User: The target is the PH domain of mouse diacylglycerol kinase delta: TILKEGMLTKQNNSFQRSKRRYFKLRGRTLYYAKTAKSIIFDEVDLTDASVAESSTKNVNNSFTVITPCRKLILCADNRKEMEDWIAALKTVQN

The starting design is an antibody Fv: VH: QVQLQQSGAELVKPGASVKLSCKASGYTFTYDDMYWVKQRPGQGLEWIGEIDPVFDETNFNEKFKSKATLTVDKSSSTAYMQLSSLTSEDSAVYYCTREDEEGYWGQGTLVTVSA VL: DIQMTQSPASLSVSVGETVTITCRASENVGSYLAWYQQKQGKSPQLLVYAADDLADGVPSRFSGSGSGTQYSLKINSLQSEDFGSYYCQHKYNDPSTFGGGTKLEIK

Computed backbone of the complex, before any changes:
């Protein structure tokens, strides 16, 4: 049931310090926590979400997830990981 | 509109503790970290620390690690800072801020430590 | 800790003049730098973030520039409402630190 999971760098905005979080994509929900084993997590409802590679100042391999309620700036460790995450997230937009 | 409403001025004695509050409205409280900043009269600004309201995860300026305790109450969208073992060096205005591209700050809380 | 050295400490200038305030970081802060204005008795207000991006509602006479360790805030055609104190801040790593401030007085 997990479509993709792994560590990403998360920013609340382009100026704040980024933080490493463990993400899991399951169904239409993107979950994230401090570690893969954490029982405390936050949820992002991907209903009506859009995903696109982003051009964030001073940040490489970034993509943006935009929902009606919030915006997440996420950075993968390399371009392949970024592309794989974007592909996975796009599979749930339908 | 986003607002950060801070608690009122405090007059306290040396050695006591005080707990300051910062109530957020106009945005979802758990989406952004809350930062605390100290300003003594005639002096600059000092970052105290931050708290991630989802995970209760804190990061402190080492100078304040033993002085300040940061907590949140998600149900009331309120962040708290407790200052312990107060001395005259703790007399200052204390701000909470969301610190993002929009730059929302609370109005500040004056703490005066006086014998 | 990254130290932010801000200069000048104070300025006395006339309306209409152009002012430049500088901030030097002891280490590269990667353009994770903000500028704030603080008027007497009020909280700081964001002017510039990410070194050169103007915050919403800030007049275009304000501009930020710089990279690496060297940053500047420029105020063109100073207005009477621009007096107050100005601070730079980096958000590159822990602890975030501020410059010592620049007090801008209008003649």
């Amino acid at each position: 049931t997990i479509l993709k999971e792994g560590m990403l760098t998360k920013q609340n905005n382009s100026f704040q310090r980024s933080k490493r979080r463990y993400f899991k994509l399951r169904g239409r929900t993107l979950y994230y926590a401090k570690t893969a084993k954490s029982i405390i997590f936050d949820e992002v409802d991907l209903t009506d979400a859009s995903v696109a590679e982003s051009s964030t100042k001073n940040v490489n391999n970034s993509f943006t997830v935009i929902t009606p309620c919030r915006k997440l700036i996420l950075c993968a460790d390399n371009r392949k990981e970024m592309e794989d995450w974007i592909a996975a997230l796009k599979t749930v937009q339908n | 509109q986003v607002q950060l409403q801070q608690s009122g001025a405090e007059l306290v004695k040396p050695g006591a503790s005080v707990k300051l509050s910062c109530k957020a409205s106009g945005y979802t409280f758990t989406y952004d970290d809350m930062y605390w900043v100290k300003q003594r009269p005639g002096q600059g600004l000092e970052w105290i620390g931050e708290i991630d309201p989802v995970f209760d995860e804190t990061n402190f300026n080492e100078k304040f690690k033993s002085k300040a305790t940061l907590t949140v109450d998600k149900s009331s969208s309120t962040a708290y800072m407790q200052l312990s073992s107060l001395t005259s060096e703790d007399s200052a205005v204390y701000y909470c801020t969301r610190e993002d591209e929009e730059g929302y700050w609370g109005q500040g809380t004056l703490v005066t430590v006086s014998a | 800790d990254i130290q932010m050295t801000q200069s000048p400490a104070s300025l006395s200038v006339s309306v209409g003049e152009t002012v430049t305030i500088t901030c030097r970081a002891s280490e590269n802060v990667g353009s994770y730098l903000a500028w704030y204005q603080q008027k007497q008795g009020k909280s700081p207000q964001l002017l510039v973030y990410a070194a050169d991006d103007l915050a919403d509602g800030v007049p275009s006479r304000f501009s930020g520039s710089g990279s690496g360790t060297q940053y500047s805030l420029k105020i063109n055609s100073l207005q009477s409402e621009d007096f107050g104190s100005y601070y730079c801040q980096h958000k590159y790593n822990d602890p975030s630190t501020f410059g010592g401030g620049t007090k801008l007085e209008i003649k």

How does it sit on the target?

Advisor: H: and L: mark the antibody's heavy and light chains, and residues without a prefix are the target's. Numbering is sequential along each chain. Every structure and binding effect here is computed, not measured.

The antibody meets a positively charged face. H:D33 forms a salt bridge with K19, H:E57 with R21, and H:D52 with both. H:E50 and L:D94 pair with R17, and L:D52 and L:D53 with K57. H:F55 lies against R21, Y32, A33, K34 and I40, while CDR-H3 and the light chain meet the loop spanning N13 to Q16. This design is the first template, meaning the best so far, on which each step is built and against which it is judged.

User: What does H:Y31E do?

Advisor: It is predicted to bind worse, so the template stays. In CDR-H1, the tyrosine rests against C69 and R70, whereas glutamate only grazes them and N12. H:E99 gains a backbone hydrogen bond to N13, but the ring's broad surface seems to be worth more than an acid near R70.

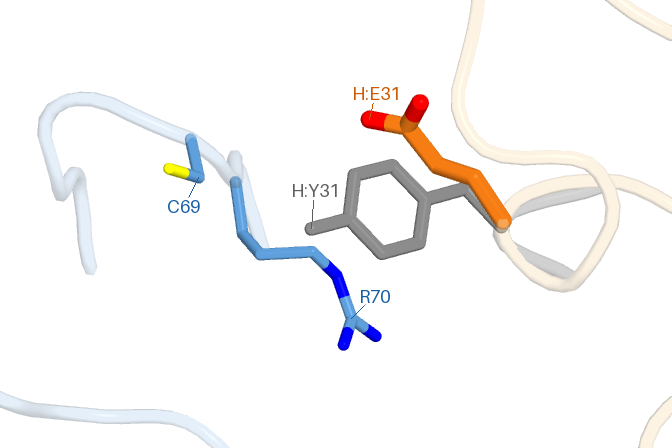
H:Y31E beside C69 and R70, with the old side chain gray, the new one orange and target residues blue. In every panel, a dashed line is a polar contact in that particular model; some don't hold up in repeat predictions, and the text doesn't count them.

User: What about H:D32N with L:D94E?

Advisor: The pair is predicted to be neutral and is not kept. H:D32 in CDR-H1 only brushes N12, N13 and Q16, and asparagine makes no lasting contact. In CDR-L3, the longer glutamate gives up L:D94's salt bridge to R17, which suggests that this bridge is dispensable.

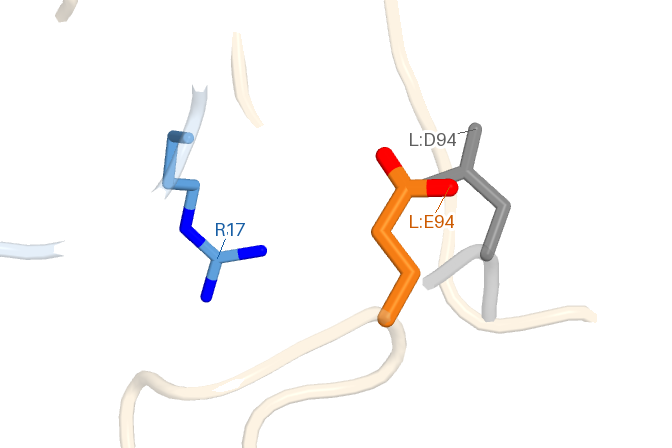
L:D94E beside target R17.

User: And H:D52R?

Advisor: The modelled interface deteriorates sharply, and the edit is dropped. This CDR-H2 aspartate pairs with K19 and R21; with arginine, the antibody cannot be placed reliably. A long, positive side chain probably both repels and crowds those residues.

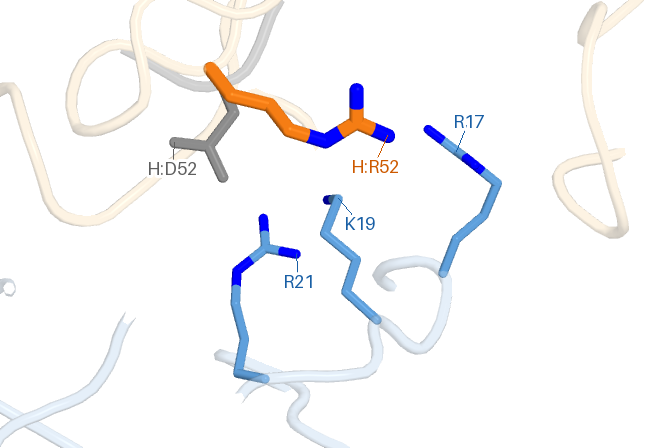
H:D52R with target R17, K19 and R21.

User: How does H:D100N fare with L:N93P?

Advisor: The pair outperforms the template in silico and takes its place. In CDR-H3, asparagine settles against N13, which the aspartate only skimmed. In CDR-L3, proline loses a faint contact with R17. Elsewhere, H:D32 gains a hydrogen bond to N13, and H:D33 now rests against Q16 and hydrogen-bonds to it. A neutral amide may suit this polar loop, and proline may stiffen CDR-L3, but the credit cannot be divided.

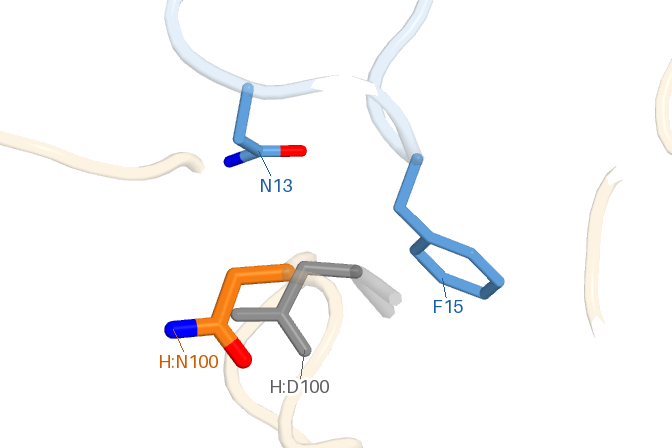
H:D100N near target N13 and F15.

User: What happens with H:N100D and L:Y92W?

Advisor: Together they are predicted to be deleterious, and neither is kept. The restored aspartate only grazes N13 and F15. Tryptophan in CDR-L3 still lies against R17 but loses the tyrosine's hydrogen bond to its backbone. H:E101 shifts its packing from S14 to F15, and H:D33 loses its hydrogen bond to Q16. This fits a preference for H:N100, though the tryptophan could also be responsible.

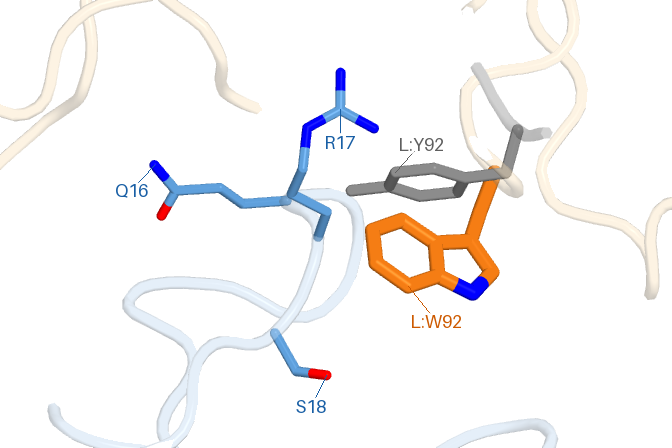
L:Y92W beside target Q16, R17 and S18.

User: What about H:D52Y with L:D94Y?

Advisor: This step is expected to reduce affinity, so the template stands. H:Y52 trades the salt bridges to K19 and R21 for a hydrogen bond to Y32. L:Y94 lets go of R17, and H:E50 loses its bridge there too. New contacts from H:Y31, L:Y32 and L:Y92 apparently cannot replace so much charge pairing.

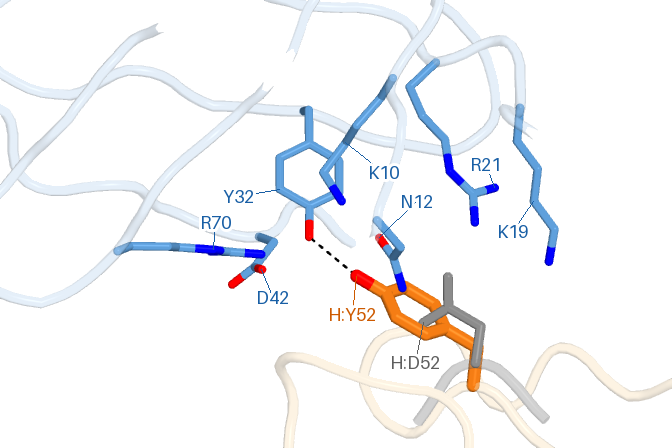
H:D52Y among target K10, N12, K19, R21, Y32, D42 and R70.

User: What does L:D53W do?

Advisor: It underperforms in silico and is discarded. The CDR-L2 aspartate pairs with K57, while tryptophan finds no stable partner. L:Y32 gains contact with F15, but CDR-H1 loses hydrogen bonds to N12 and N13 and packing against Q16. Either the missing bridge or the added bulk could matter.

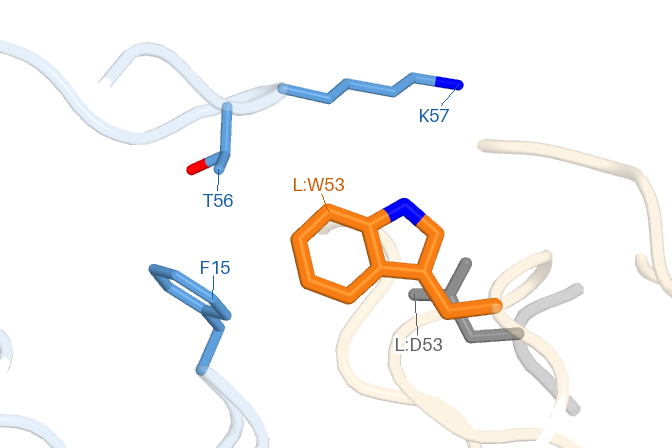
L:D53W near target F15, T56 and K57.

User: And L:D53H?

Advisor: Predicted binding is essentially unchanged, and the template keeps aspartate. Histidine also gives up the K57 bridge without finding another contact. Tryptophan's cost therefore probably comes from something else, perhaps its size disturbing the fit.

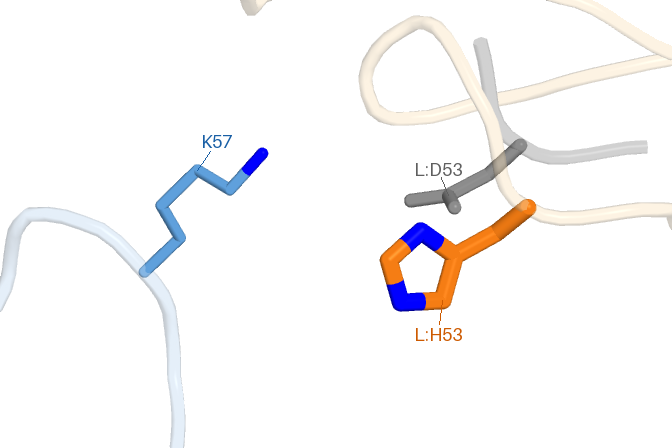
L:D53H beside target K57.

User: What about L:D53S?

Advisor: Serine is predicted to be neutral and is not adopted. It too has no persistent contact with the target. The K57 bridge seems to add little, as often happens when water competes for a charge pair.

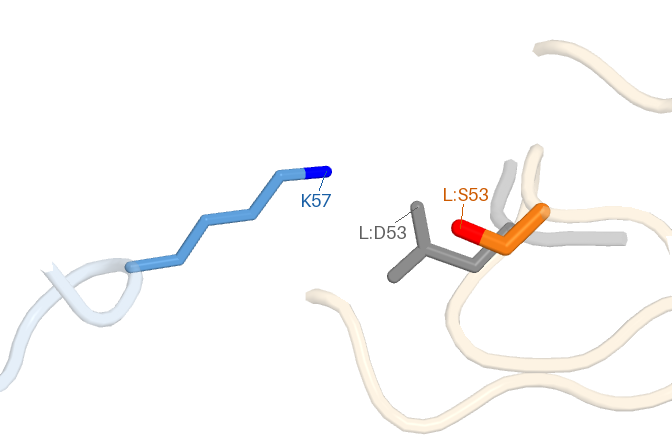
L:D53S beside target K57.

User: How does H:D33G fare with H:E57N?

Advisor: The design is predicted to bind far worse, and both edits are dropped. Glycine removes the CDR-H1 side chain that holds Q16 and K19, and asparagine removes the CDR-H2 charge that pairs with R21. No dependable binding arrangement emerges. Losing acids opposite this basic strand is a likely cause, though each edit's share is unknown.

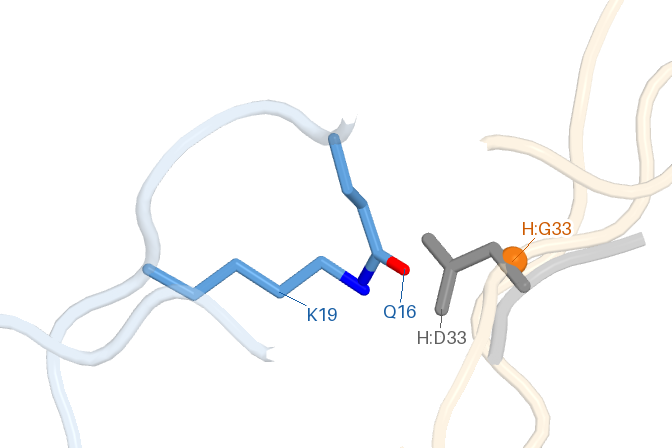
H:D33G laid onto the template's pose, with target Q16 and K19.

User: What about H:Y31F with H:E101R?

Advisor: The modelled interface holds about level, so the template is unchanged. Phenylalanine preserves the contacts with C69 and R70 and the backbone hydrogen bond to N12, suggesting that the hydroxyl is optional. Arginine in CDR-H3 gives up the glutamate's packing on the N13–S14 stretch and its hydrogen bonds to S14, and sits near the positive K71. H:N59 gains contact with R17, while H:N100 leaves N13 and H:D33 loses its hydrogen bond to Q16. The contacts do not explain why these losses cost so little.

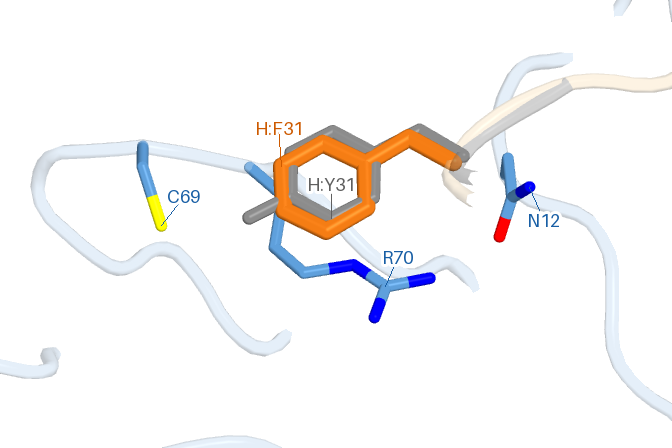
H:Y31F with target N12, C69 and R70.

User: And H:D52L?

Advisor: Leucine is expected to reduce affinity greatly and is not kept. The antibody has no trustworthy placement. Leucine is fairly close to aspartate in shape but cannot pair with K19 or R21. Considered alongside arginine and tyrosine, it suggests that this position needs the negative charge.

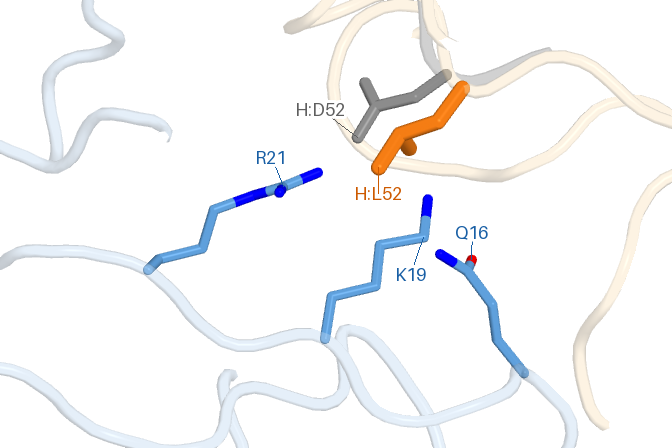
H:D52L laid onto the template's pose, with target Q16, K19 and R21.

User: What does H:D33E do?

Advisor: It is predicted to be deleterious, so aspartate stays. Glutamate keeps the K19 salt bridge but loses the hold on Q16. H:D52 also loses K19, and H:E101 its hydrogen bonds to S14, although L:A34 gains contact with F15. One extra carbon seems enough to unsettle the surrounding network.

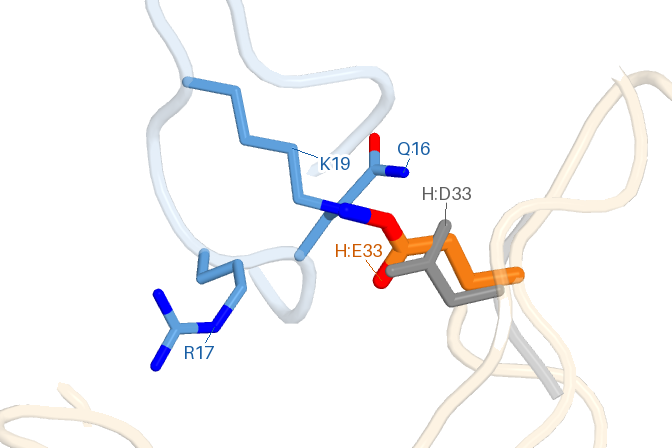
H:D33E with target Q16, R17 and K19.

User: What about H:E101F with L:K91I?

Advisor: This pair underperforms by a wide margin in silico and is discarded. Phenylalanine still lies against N13 and S14 but cannot make the glutamate's hydrogen bonds. In CDR-L3, isoleucine leaves the lysine's partner, F15, for R17. H:E99 gains a bridge to R17 and L:Y32 meets Q16, while CDR-H1 loses bonds to N12 and Q16. The grip on the loop appears to shift. Since the S14 bonds also vanish in the neutral step containing H:E101R, their loss alone is an unlikely explanation.

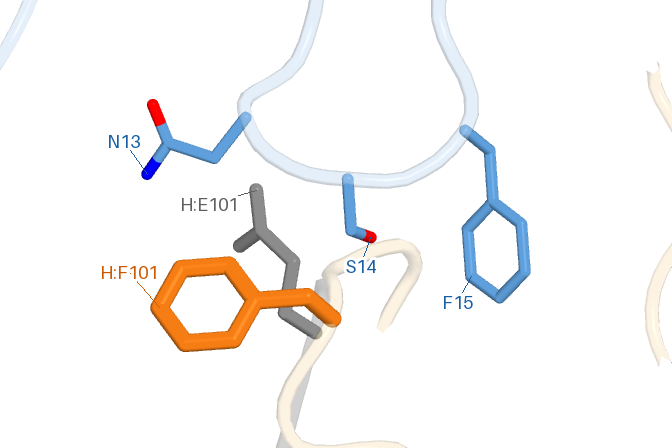
H:E101F with target N13, S14 and F15.

User: And H:D33Q?

Advisor: The modelled interface deteriorates, and the template stays. Glutamine only brushes Q16, R17 and K19, losing both the hydrogen bond and the salt bridge. H:D52 again loses K19, and CDR-H3 loses packing against N13 and S14. Glutamate and glutamine share the extra length, so aspartate's short reach probably matters here.

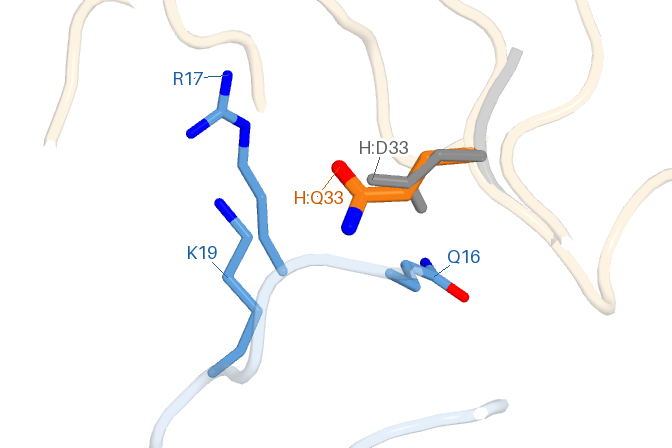
H:D33Q with target Q16, R17 and K19.

User: What does H:F55Y do?

Advisor: It is predicted to bind much worse and is dropped. The CDR-H2 phenylalanine nestles among R21, Y32, A33, K34 and I40, whereas the tyrosine variant has no convincing bound arrangement. The site may lack room, or a hydrogen-bond partner, for the added hydroxyl.

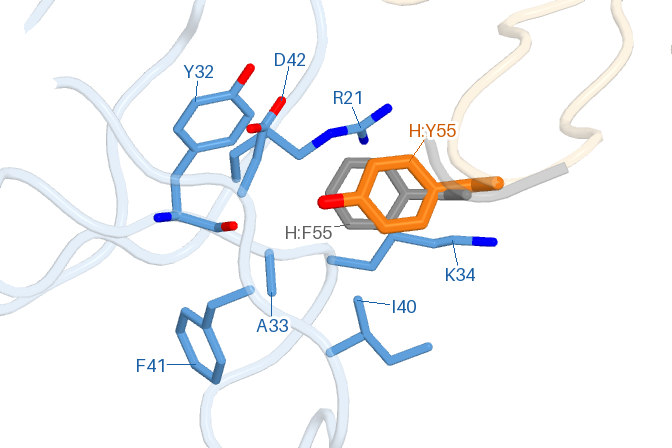
H:F55Y among target R21, Y32, A33, K34, I40, F41 and D42.

User: What about L:A50K?

Advisor: It is predicted to be beneficial and becomes the template. The CDR-L2 alanine makes a backbone hydrogen bond to K57; lysine instead lies against S14. Its long side chain may extend the light chain's hold on that loop, though the contacts do not show whether its charge helps.

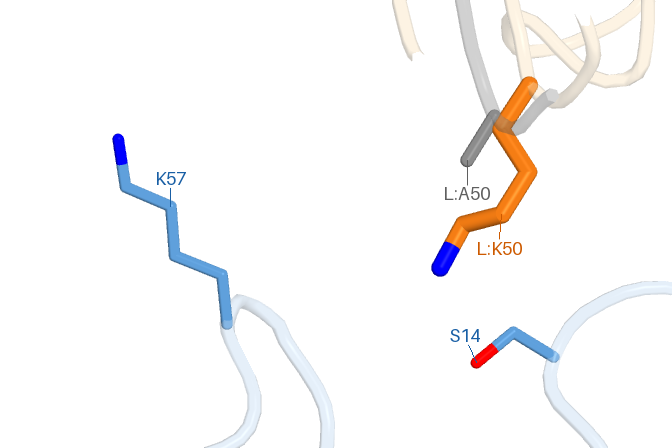
L:A50K with target S14 and K57.

User: Which design is best overall?

Advisor: The one carrying H:D100N, L:N93P and L:A50K: VH: QVQLQQSGAELVKPGASVKLSCKASGYTFTYDDMYWVKQRPGQGLEWIGEIDPVFDETNFNEKFKSKATLTVDKSSSTAYMQLSSLTSEDSAVYYCTRENEEGYWGQGTLVTVSA VL: DIQMTQSPASLSVSVGETVTITCRASENVGSYLAWYQQKQGKSPQLLVYKADDLADGVPSRFSGSGSGTQYSLKINSLQSEDFGSYYCQHKYPDPSTFGGGTKLEIK

It is predicted to bind far better than the start, with moderate confidence in the modelled interface.

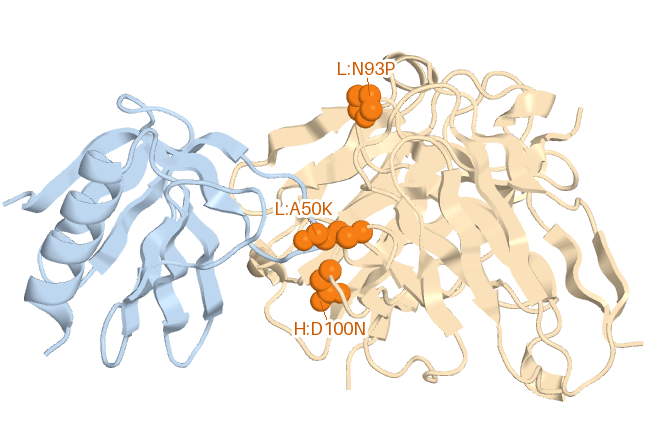
The final complex, with the target pale blue, the binder pale orange and side chains that differ from the start as orange spheres.

User: What does this target want from a binder?

Advisor: The predictions favor short acids at H:D33 and H:D52, facing K19 and R21, with H:E57 alongside. They favor phenylalanine at H:F55, against the patch around Y32 and I40, and an aromatic ring at H:Y31, next to R70.

The loop from N12 to R17 appears to suit close packing and hydrogen bonds. H:N100 meets N13, L:K50 and H:E101 meet S14, L:Y49 and L:K91 help enclose F15, and L:Y92 holds R17. Support for H:N100 comes only from paired edits, as does that for L:P93. The salt bridges from L:D53 and L:D94 look less important.

The predictions argue against removing or reversing the charge at H:D52, lengthening H:D33, adding a hydroxyl to H:F55, putting glutamate at H:Y31 or tryptophan at L:D53, and making H:E101 and L:K91 hydrophobic together.